Side-chain changes in a minibinder for bacterial flavodoxin

Target flavodoxin sequence: MKILLIYSSKTGNTKKVAEGIYKILPEGSVLAPVEDNVNPEEFDLIIIGFWVDKGIADEKARKYMKNIKGKKIGLFGTLGAYPDSEHAKKSMRRTKEIVEYENEIVGEFLCQGKIDSKLTKNFEKLPPNHPHAMTEETRKRHEEASKHPNEDDIEKAQSVFKDLIYSL

Starting 93-residue binder sequence: SKEILEKIKKLVEEMKELQKKIKESKDEKEKKELEKKLYKIFKEIEKLVEQLEEYSDEFKELVFEIAKLAPQFYKGGPLAQILKDLENNENNQ

Folding the sequences together gives this model.
């Protein structure tokens, strides 16, 4: 089975998860960023890493995904929201819709990724009565996201894709 | 998009000047007229941001500056949506 692990990453969060998954893939598997435009035709399983942008996979990942037909697809992503939140579920749902009609989705995984501390700092500077001012809940979420992707996230991602590959 | 960013920068500087005048004014009629000017600049910025596909670090700083200068205008328009996206770390992973 020929496996491609291809990812889109802006600040390194998605790349870190991709590198972790790659460690458990069979010998001969290919790891590449979407910018390399690796031809998907030669592969049986394509694992695609994205980060959530505006409630769906980022633009570079989406552009690559639209060219894939007749393949088994694994999906993983990073985001700032909690992975079990409604935003995360909707984002993955919309991302699946890019590929699911012409391909077979065989696995999925989401985890938080590190938020830029400058963003958190800027939200903290907004007036307390601003409609988008930092709340206690948002502050806790930003603090939690700053710990991710961590070793537990990587181990969970590895488990998902190891089990998937074993069952194919 | 570099030209769009420079236009936004100039409009943000105008907002800063207007906010200073609003804070210093003791005339309620003058404050209302200055608020109207501030709102017009806010809406012009909203038209410009719709033309941007990616948000540079510099643009993100301007977004927060605008939010501090005109919090009263944040009612679900394009600038409010950009803050919501940033809160979810969606343009920065």
């Amino acid at each position: 089975m020929k496996i491609l692990l291809i990812y889109s990453s802006k600040t390194g969060n998605t790349k870190k998860v991709a590198e972790g998954i790659y460690k458990i893939l069979p010998e001969g598997s290919v790891l590449a960023p979407v910018e390399d435009n690796v031809n998907p035709e030669e592969f049986d399983l394509i694992i695609i890493g994205f980060w959530v942008d505006k409630g769906i996979a980022d633009e570079k990942a989406r552009k690559y995904m639209k060219n894939i037909k007749g393949k088994k697809i694994g999906l993983f992503g990073t985001l700032g929201a909690y992975p079990d939140s409604e935003h995360a579920k909707k984002s993955m749902r919309r991302t699946k819709e890019i590929v699911e009609y012409e391909n077979e989705i065989v696995g999925e995984f989401l985890c938080q990724g590190k938020i830029d501390s400058k963003l958190t700092k800027n939200f903290e500077k907004l007036p307390p009565n601003h409609p988008h001012a930092m709340t206690e809940e948002t502050r806790k979420r930003h603090e939690e996201a700053s710990k991710h992707p961590n070793e537990d996230d990587i181990e969970k991602a590895q488990s998902v894709f190891k089990d998937l590959i074993y069952s194919l | 998009s570099k030209e769009i960013l420079e236009k936004i920068k100039k409009l943000v500087e105008e907002m800063k000047e207007l906010q200073k005048k609003i804070k210093e004014s003791k005339d309620e009629k003058e404050k209302k007229e200055l608020e109207k000017k501030l709102y017009k600049i806010f809406k012009e910025i909203e038209k410009l941001v719709e033309q941007l596909e990616e948000y540079s670090d510099e643009f993100k700083e301007l977004v927060f500056e605008i939010a501090k200068l005109a919090p009263q205008f944040y009612k679900g328009g394009p600038l409010a949506q950009i803050l919501k996206d940033l809160e979810n770390n969606e343009n920065n992973q």

The site on the target includes a hydrophobic patch (L119, F123, L126), a loop carrying H130, P131 and H132, and a polar helical face (T138, R141, H142). It also takes in target W51 to G55, G80, A81 and H87. All structures and binding outcomes here are computed predictions rather than measurements. Substitutions always refer to the binder, and each variant is compared with the parent sequence, the best design so far.

1. What does E61R/F64Y/N91D/Q93H do? Binder F64 lies against the target's hydrophobic patch, while E61, N91 and Q93 hydrogen-bond to target N122, K10 and N13, respectively. Result: The variant is predicted to diminish binding greatly. It cannot be placed reliably on the target, so its contacts are unknown. A tyrosine hydroxyl may suit the oily patch poorly, though any of the substitutions could be responsible.

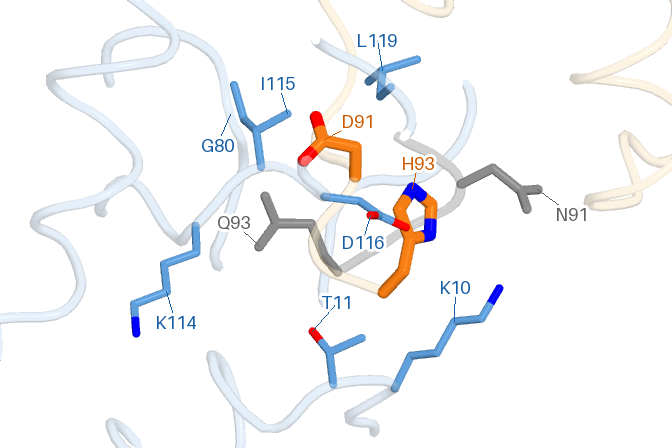
Q93H and N91D, with old side chains gray, new ones orange, and target residues including K10, K114 and D116 blue. Dashes in these pictures mark polar contacts in a single prediction; the text follows the consensus of the predictions, so the two can differ.

2. How does F64K/E87L fare? Binder F64 and E87 both touch target F123, and E87 also hydrogen-bonds to target T138. Result: Predicted binding diminishes sharply, and no dependable pose emerges. Burying a charged lysine in the hydrophobic patch is a plausible cost.

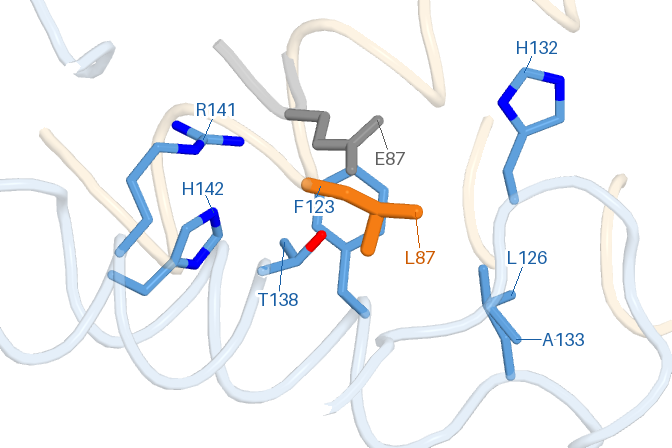
E87L laid onto the earlier design's pose, near target F123, T138, R141 and H142.

3. What follows from K84D/E87N? In binder helix 4, K84 rests against target H132, while E87 meets target F123 and T138 and bonds through its backbone to target R141 and H142. Result: The pair is predicted to boost binding, and this variant becomes the parent sequence. D84 hydrogen-bonds to target H132, and N87 trades target T138 for side-chain bonds to R141 and H142. Shorter polar side chains seem to fit these partners well.

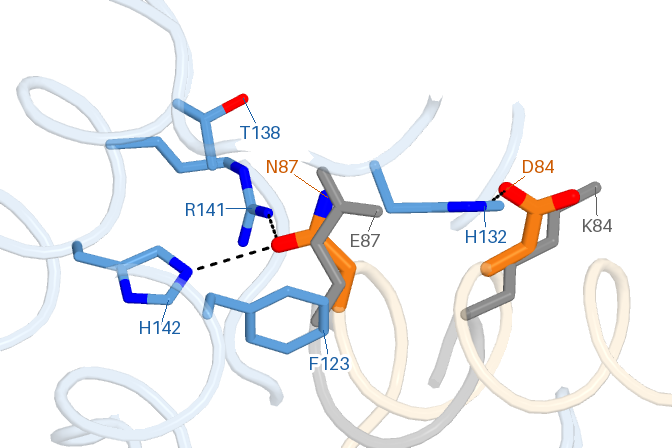
E87N and K84D beside target F123, H132, R141 and H142.

4. What happens with L83A/D84K? Binder L83 spans target F123 and H132, and D84 bonds to that histidine. Result: Binding is predicted to diminish greatly. A83 reaches only target H132, which K84 merely grazes. Losing hydrophobic contact and a hydrogen bond together probably loosens helix 4.

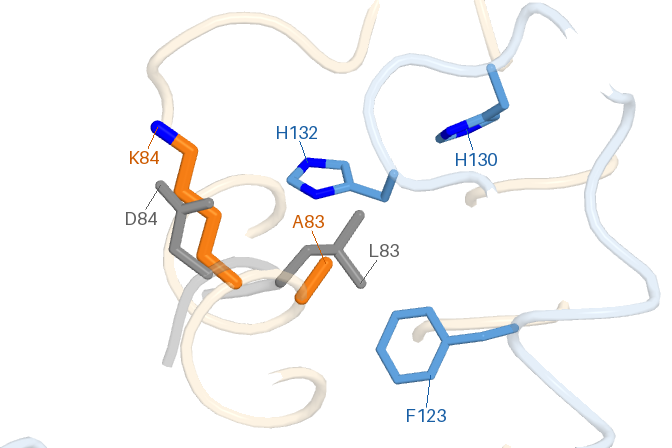
L83A and D84K with target F123, H130 and H132.

5. How does D84I/L86M/N87L/N89D compare? Binder L86 touches target F123, while D84 bonds to target H132, N87 to target R141 and H142, and N89 to target H87. Result: This set is predicted to diminish binding. M86 adds contact with target L119, and D89 bonds to the target backbone at K54, G55 and G80. However, I84 and L87 cannot form side-chain hydrogen bonds, a loss that may outweigh those gains.

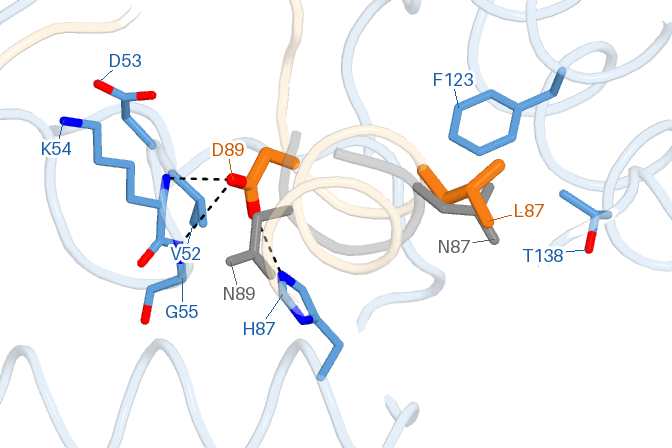
N89D and N87L with target V52 to G55, H87 and F123.

6. What is the effect of L83F/D84H? Binder L83 and D84 both sit against target H132, with the leucine also meeting target F123. Result: Greatly diminished binding is predicted, with no trustworthy placement. Two rings may be too bulky beside the target histidine.

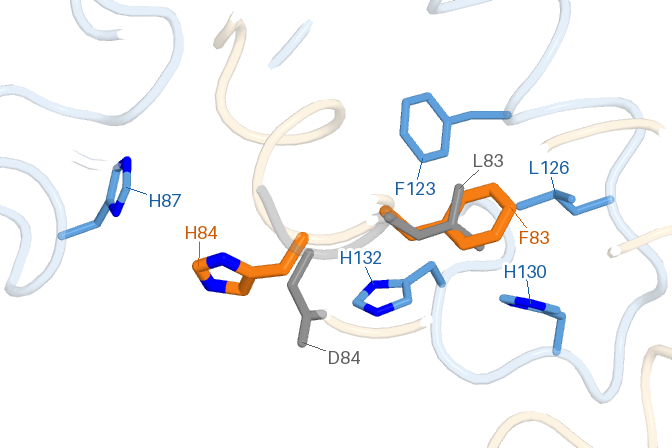
L83F and D84H near target F123, L126, H130 and H132.

7. What does E54D/N91W do? Both are binder loop positions: E54 lies near the like-charged target E59, and N91 skims target W51, V52 and G80. Result: Predicted binding diminishes. W91 settles against target L79, G80 and I115, D54 brushes target K54, and binder N92 loses contact with target D116. The large ring may displace the binder's tail, though the contacts give no clear cause.

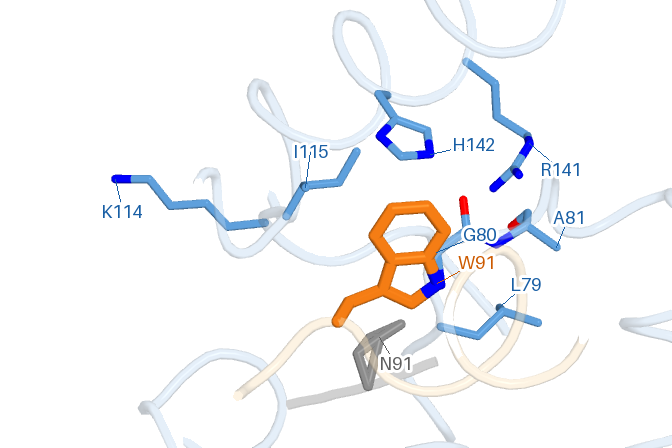
N91W among target L79, G80, A81 and I115.

8. How does K68L/Q93M fare? Binder K68 only grazes target K125 to P127, while Q93 touches target W51 and bonds to the backbone of target K114. Result: The pair is predicted to diminish binding. L68 gains contact with target L126, but M93 keeps only faint contact with target K10 and T11. The new hydrophobic contact may not repay the tail's lost interactions.

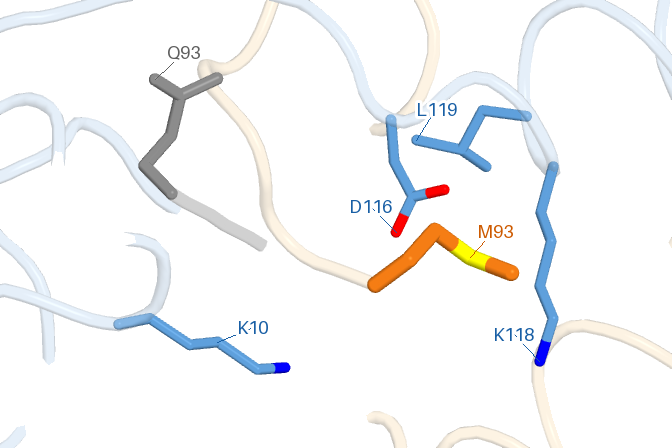
Q93M near target K10, D116 and L119, with the old binder laid onto the new pose.

9. What follows from Y55L/D57E/F64Y/D85R? Binder Y55 leans on target K54, which D85 brushes. D57 has no steady partner, and F64 covers the hydrophobic patch. Result: Binding is predicted to diminish steeply, and the pose is uncertain. F64Y is shared with variant 1, which casts suspicion on the added hydroxyl without isolating it.

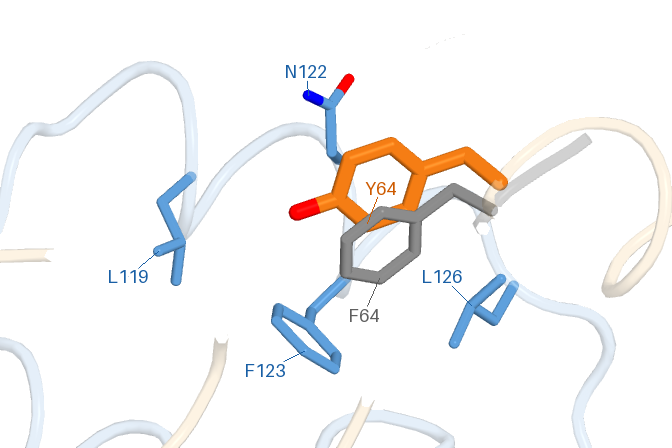
F64Y with target L119, N122, F123 and L126.

10. What happens with A80E/L83K? The backbone of binder A80 bonds to target H132, and L83 contacts target F123 and H132. Result: Predicted binding diminishes greatly, leaving no reliable pose. A charge at 83 probably suits the target phenylalanine poorly, and the larger residue at 80 may add crowding.

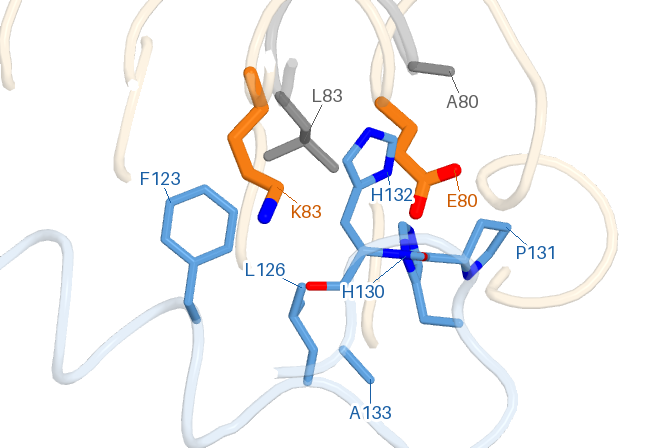
L83K and A80E laid onto the earlier design's pose, near target F123, H130 and H132.

11. How does L83F/N88E/N89D/N91D compare? Binder L83 meets target F123 and H132, N88 and N89 both touch target H87, and N91 makes only glancing contacts. Result: The variant is predicted to diminish binding sharply. Its placement is unresolved, but crowding at 83, as suspected in variant 6, or repulsion within an acidic run from 88 to 91 could contribute.

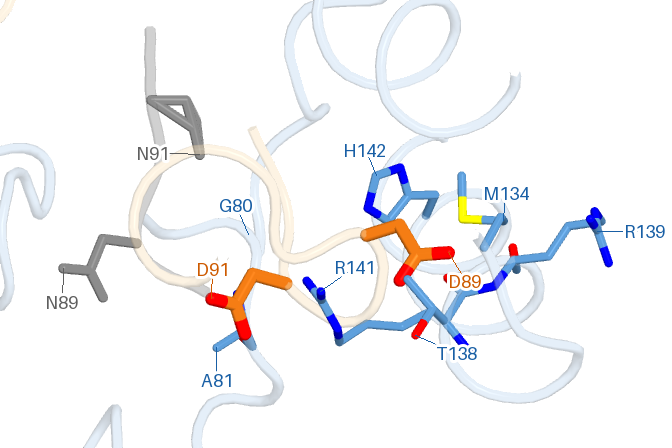
N89D and N91D laid onto the earlier design's pose, with target G80, A81, R141 and H142.

12. What is the effect of N89D/Q93H? Binder N89 lies along target V52 to K54 and bonds to target H87, while Q93 engages target W51 and K114. Result: A boost in binding is predicted, making this the parent sequence. H93 has no steady partner. D89 keeps the bond to target H87 and adds bonds to the target backbone at K54, G55 and G80. Backbone NH groups suit a carboxylate, which may offset repulsion from nearby target D53.

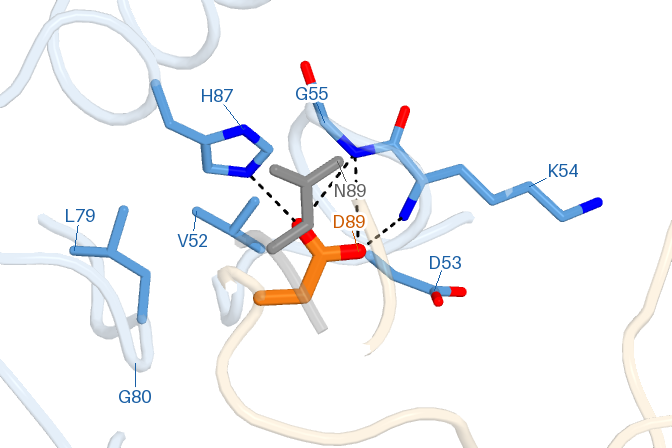
N89D with target V52 to G55, G80 and H87.

13. What does Y55W/A67G/Y74F/N91G do? Binder Y55 touches target K54, A67 and Y74 meet target H130, and N91 skims target D116. Result: These substitutions are predicted to boost binding and join the parent sequence. W55 and F74 keep their predecessors' partners, while both glycines make only light contact. The contacts do not explain the gain, although a flexible G91 might help the tail settle.

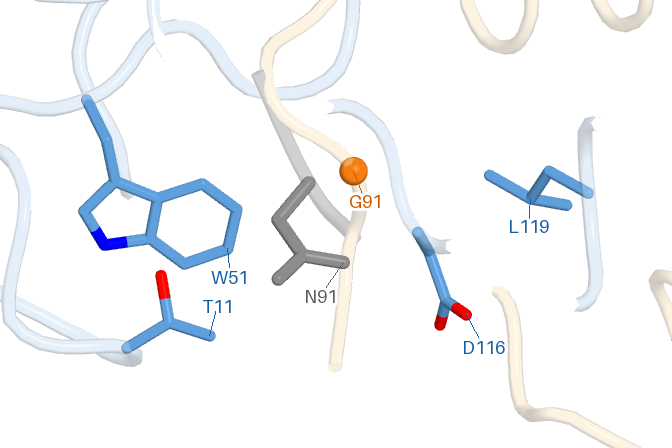
N91G near target T11, W51, D116 and L119.

14. How does E61R/D89S fare? Binder E61 bonds to target N122, and D89 to target K54, G55, G80 and H87. Result: Diminished binding is predicted. R61 finds no steady partner, S89 makes none of the aspartate's bonds, and binder E90 loses its backbone bond to target V52. Serine may be too short to sustain this network.

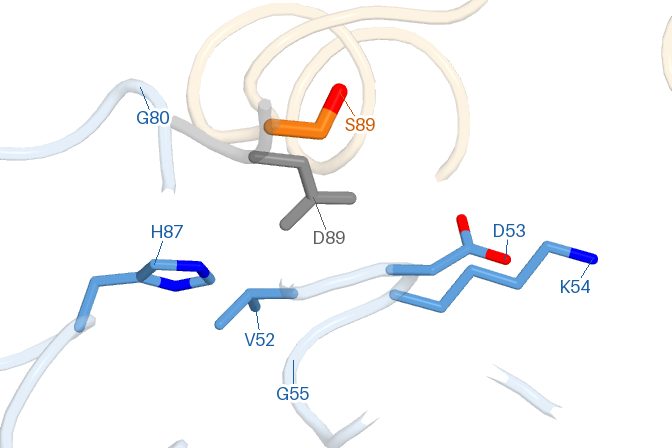
D89S beside target V52 to G55, G80 and H87.

15. What happens with E61M/N92K? Binder E61 bonds to target N122, while N92 brushes target K10 and W51. Result: Predicted binding is essentially unchanged, so the parent sequence stays. M61 touches target N122 without a hydrogen bond, K92 rests against target K10, and binder G91 gains a backbone bond to target K114. The bond from 61 appears dispensable, or else the new contacts compensate.

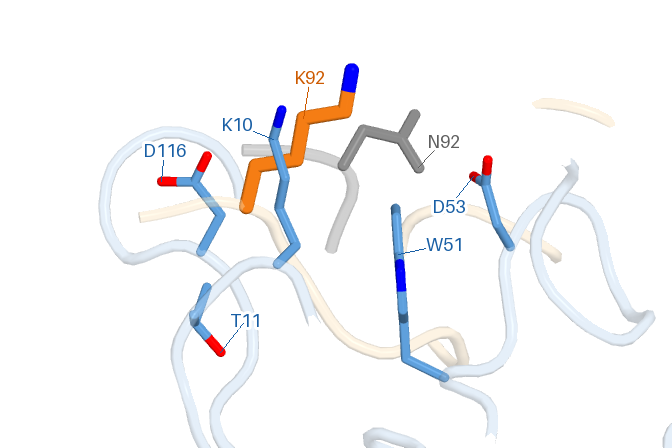
N92K with target K10, T11 and W51.

16. What follows from E53D/N87R/D89N/H93F? Binder E53 and D89 both bond to target K54, N87 bonds to target R141 and H142, and H93 is scarcely engaged. Result: The set is predicted to diminish binding greatly. R87 reaches the target backbone at P131 to A133, and F93 meets target K10 and T11. However, N89 lacks the bonds to target K54, G55 and H87, and binder N88 loses its backbone bonds to target G80 and A81. Disrupting this stretch probably costs more than the new contacts return.

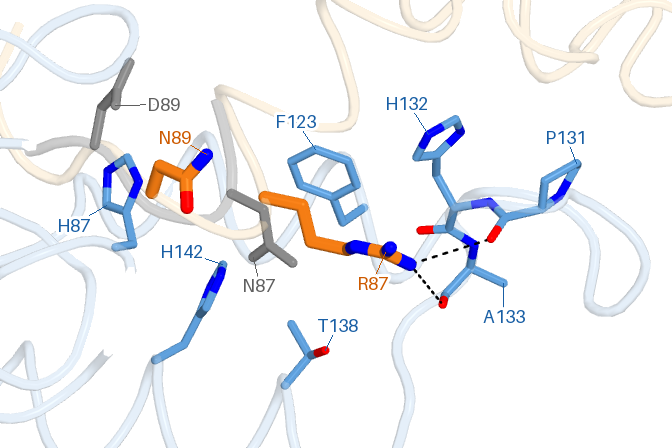
N87R and D89N with target H87, F123, P131, H132 and A133.

17. How does G67A/N88E compare? Binder G67 grazes target L126, P127 and H130, while N88 pairs with the backbone of target G80 and A81 and bonds to target R141. Result: Binding is predicted to diminish. A67 regains contact with target H130, and E88 keeps the backbone pairing but loses the bond to target R141. Despite its complementary charge, glutamate may be too long for that bond.

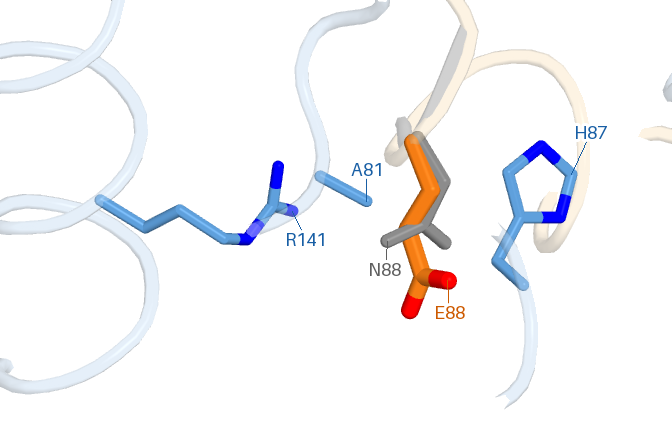
N88E beside target A81, H87 and R141.

The best design overall is variant 13, which carries Y55W/A67G/Y74F/K84D/E87N/N89D/N91G/Q93H and is predicted to bind far better than the start, with a confidently modelled interface.

Final binder sequence: SKEILEKIKKLVEEMKELQKKIKESKDEKEKKELEKKLYKIFKEIEKLVEQLEEWSDEFKELVFEIGKLAPQFFKGGPLAQILDDLNNDEGNH

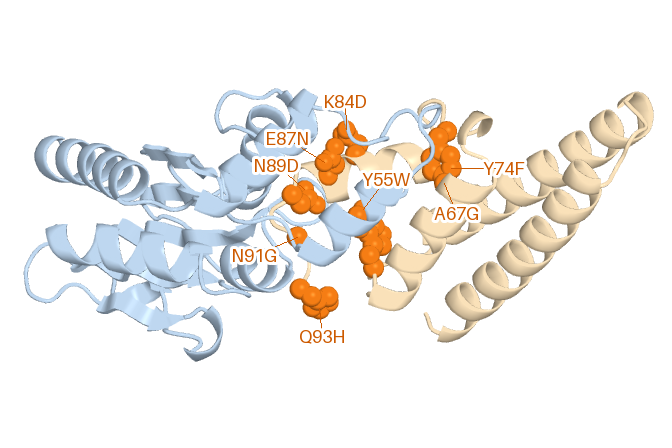
The whole final complex, with the target pale blue, the binder pale orange and side chains that differ from the start as orange spheres.

What does this target want from a binder? Every variant combines substitutions, so preferences at single positions are inferences. The predictions favor hydrophobic cover for target F123 and its neighbors, supplied by binder F64, L83 and L86, with P71 and an aromatic residue at 74 against the target's H130 loop.

They also favor short polar side chains where helix 4 runs into the tail: D84 at target H132, N87 at target R141 and H142, N88 at target R141, and D89 at target H87 and the K54 and G55 backbone. Binder E90, never varied, extends this network to target T11, N13 and T78. Binder positions 61 and 92 appear more tolerant.

The predictions argue against tyrosine or lysine at 64, alanine, phenylalanine or lysine at 83, leucine or arginine at 87, glutamate at 88, and replacing aspartate at 89. Bulkier side chains that add contacts while disturbing this hydrogen-bond network are likewise disfavored.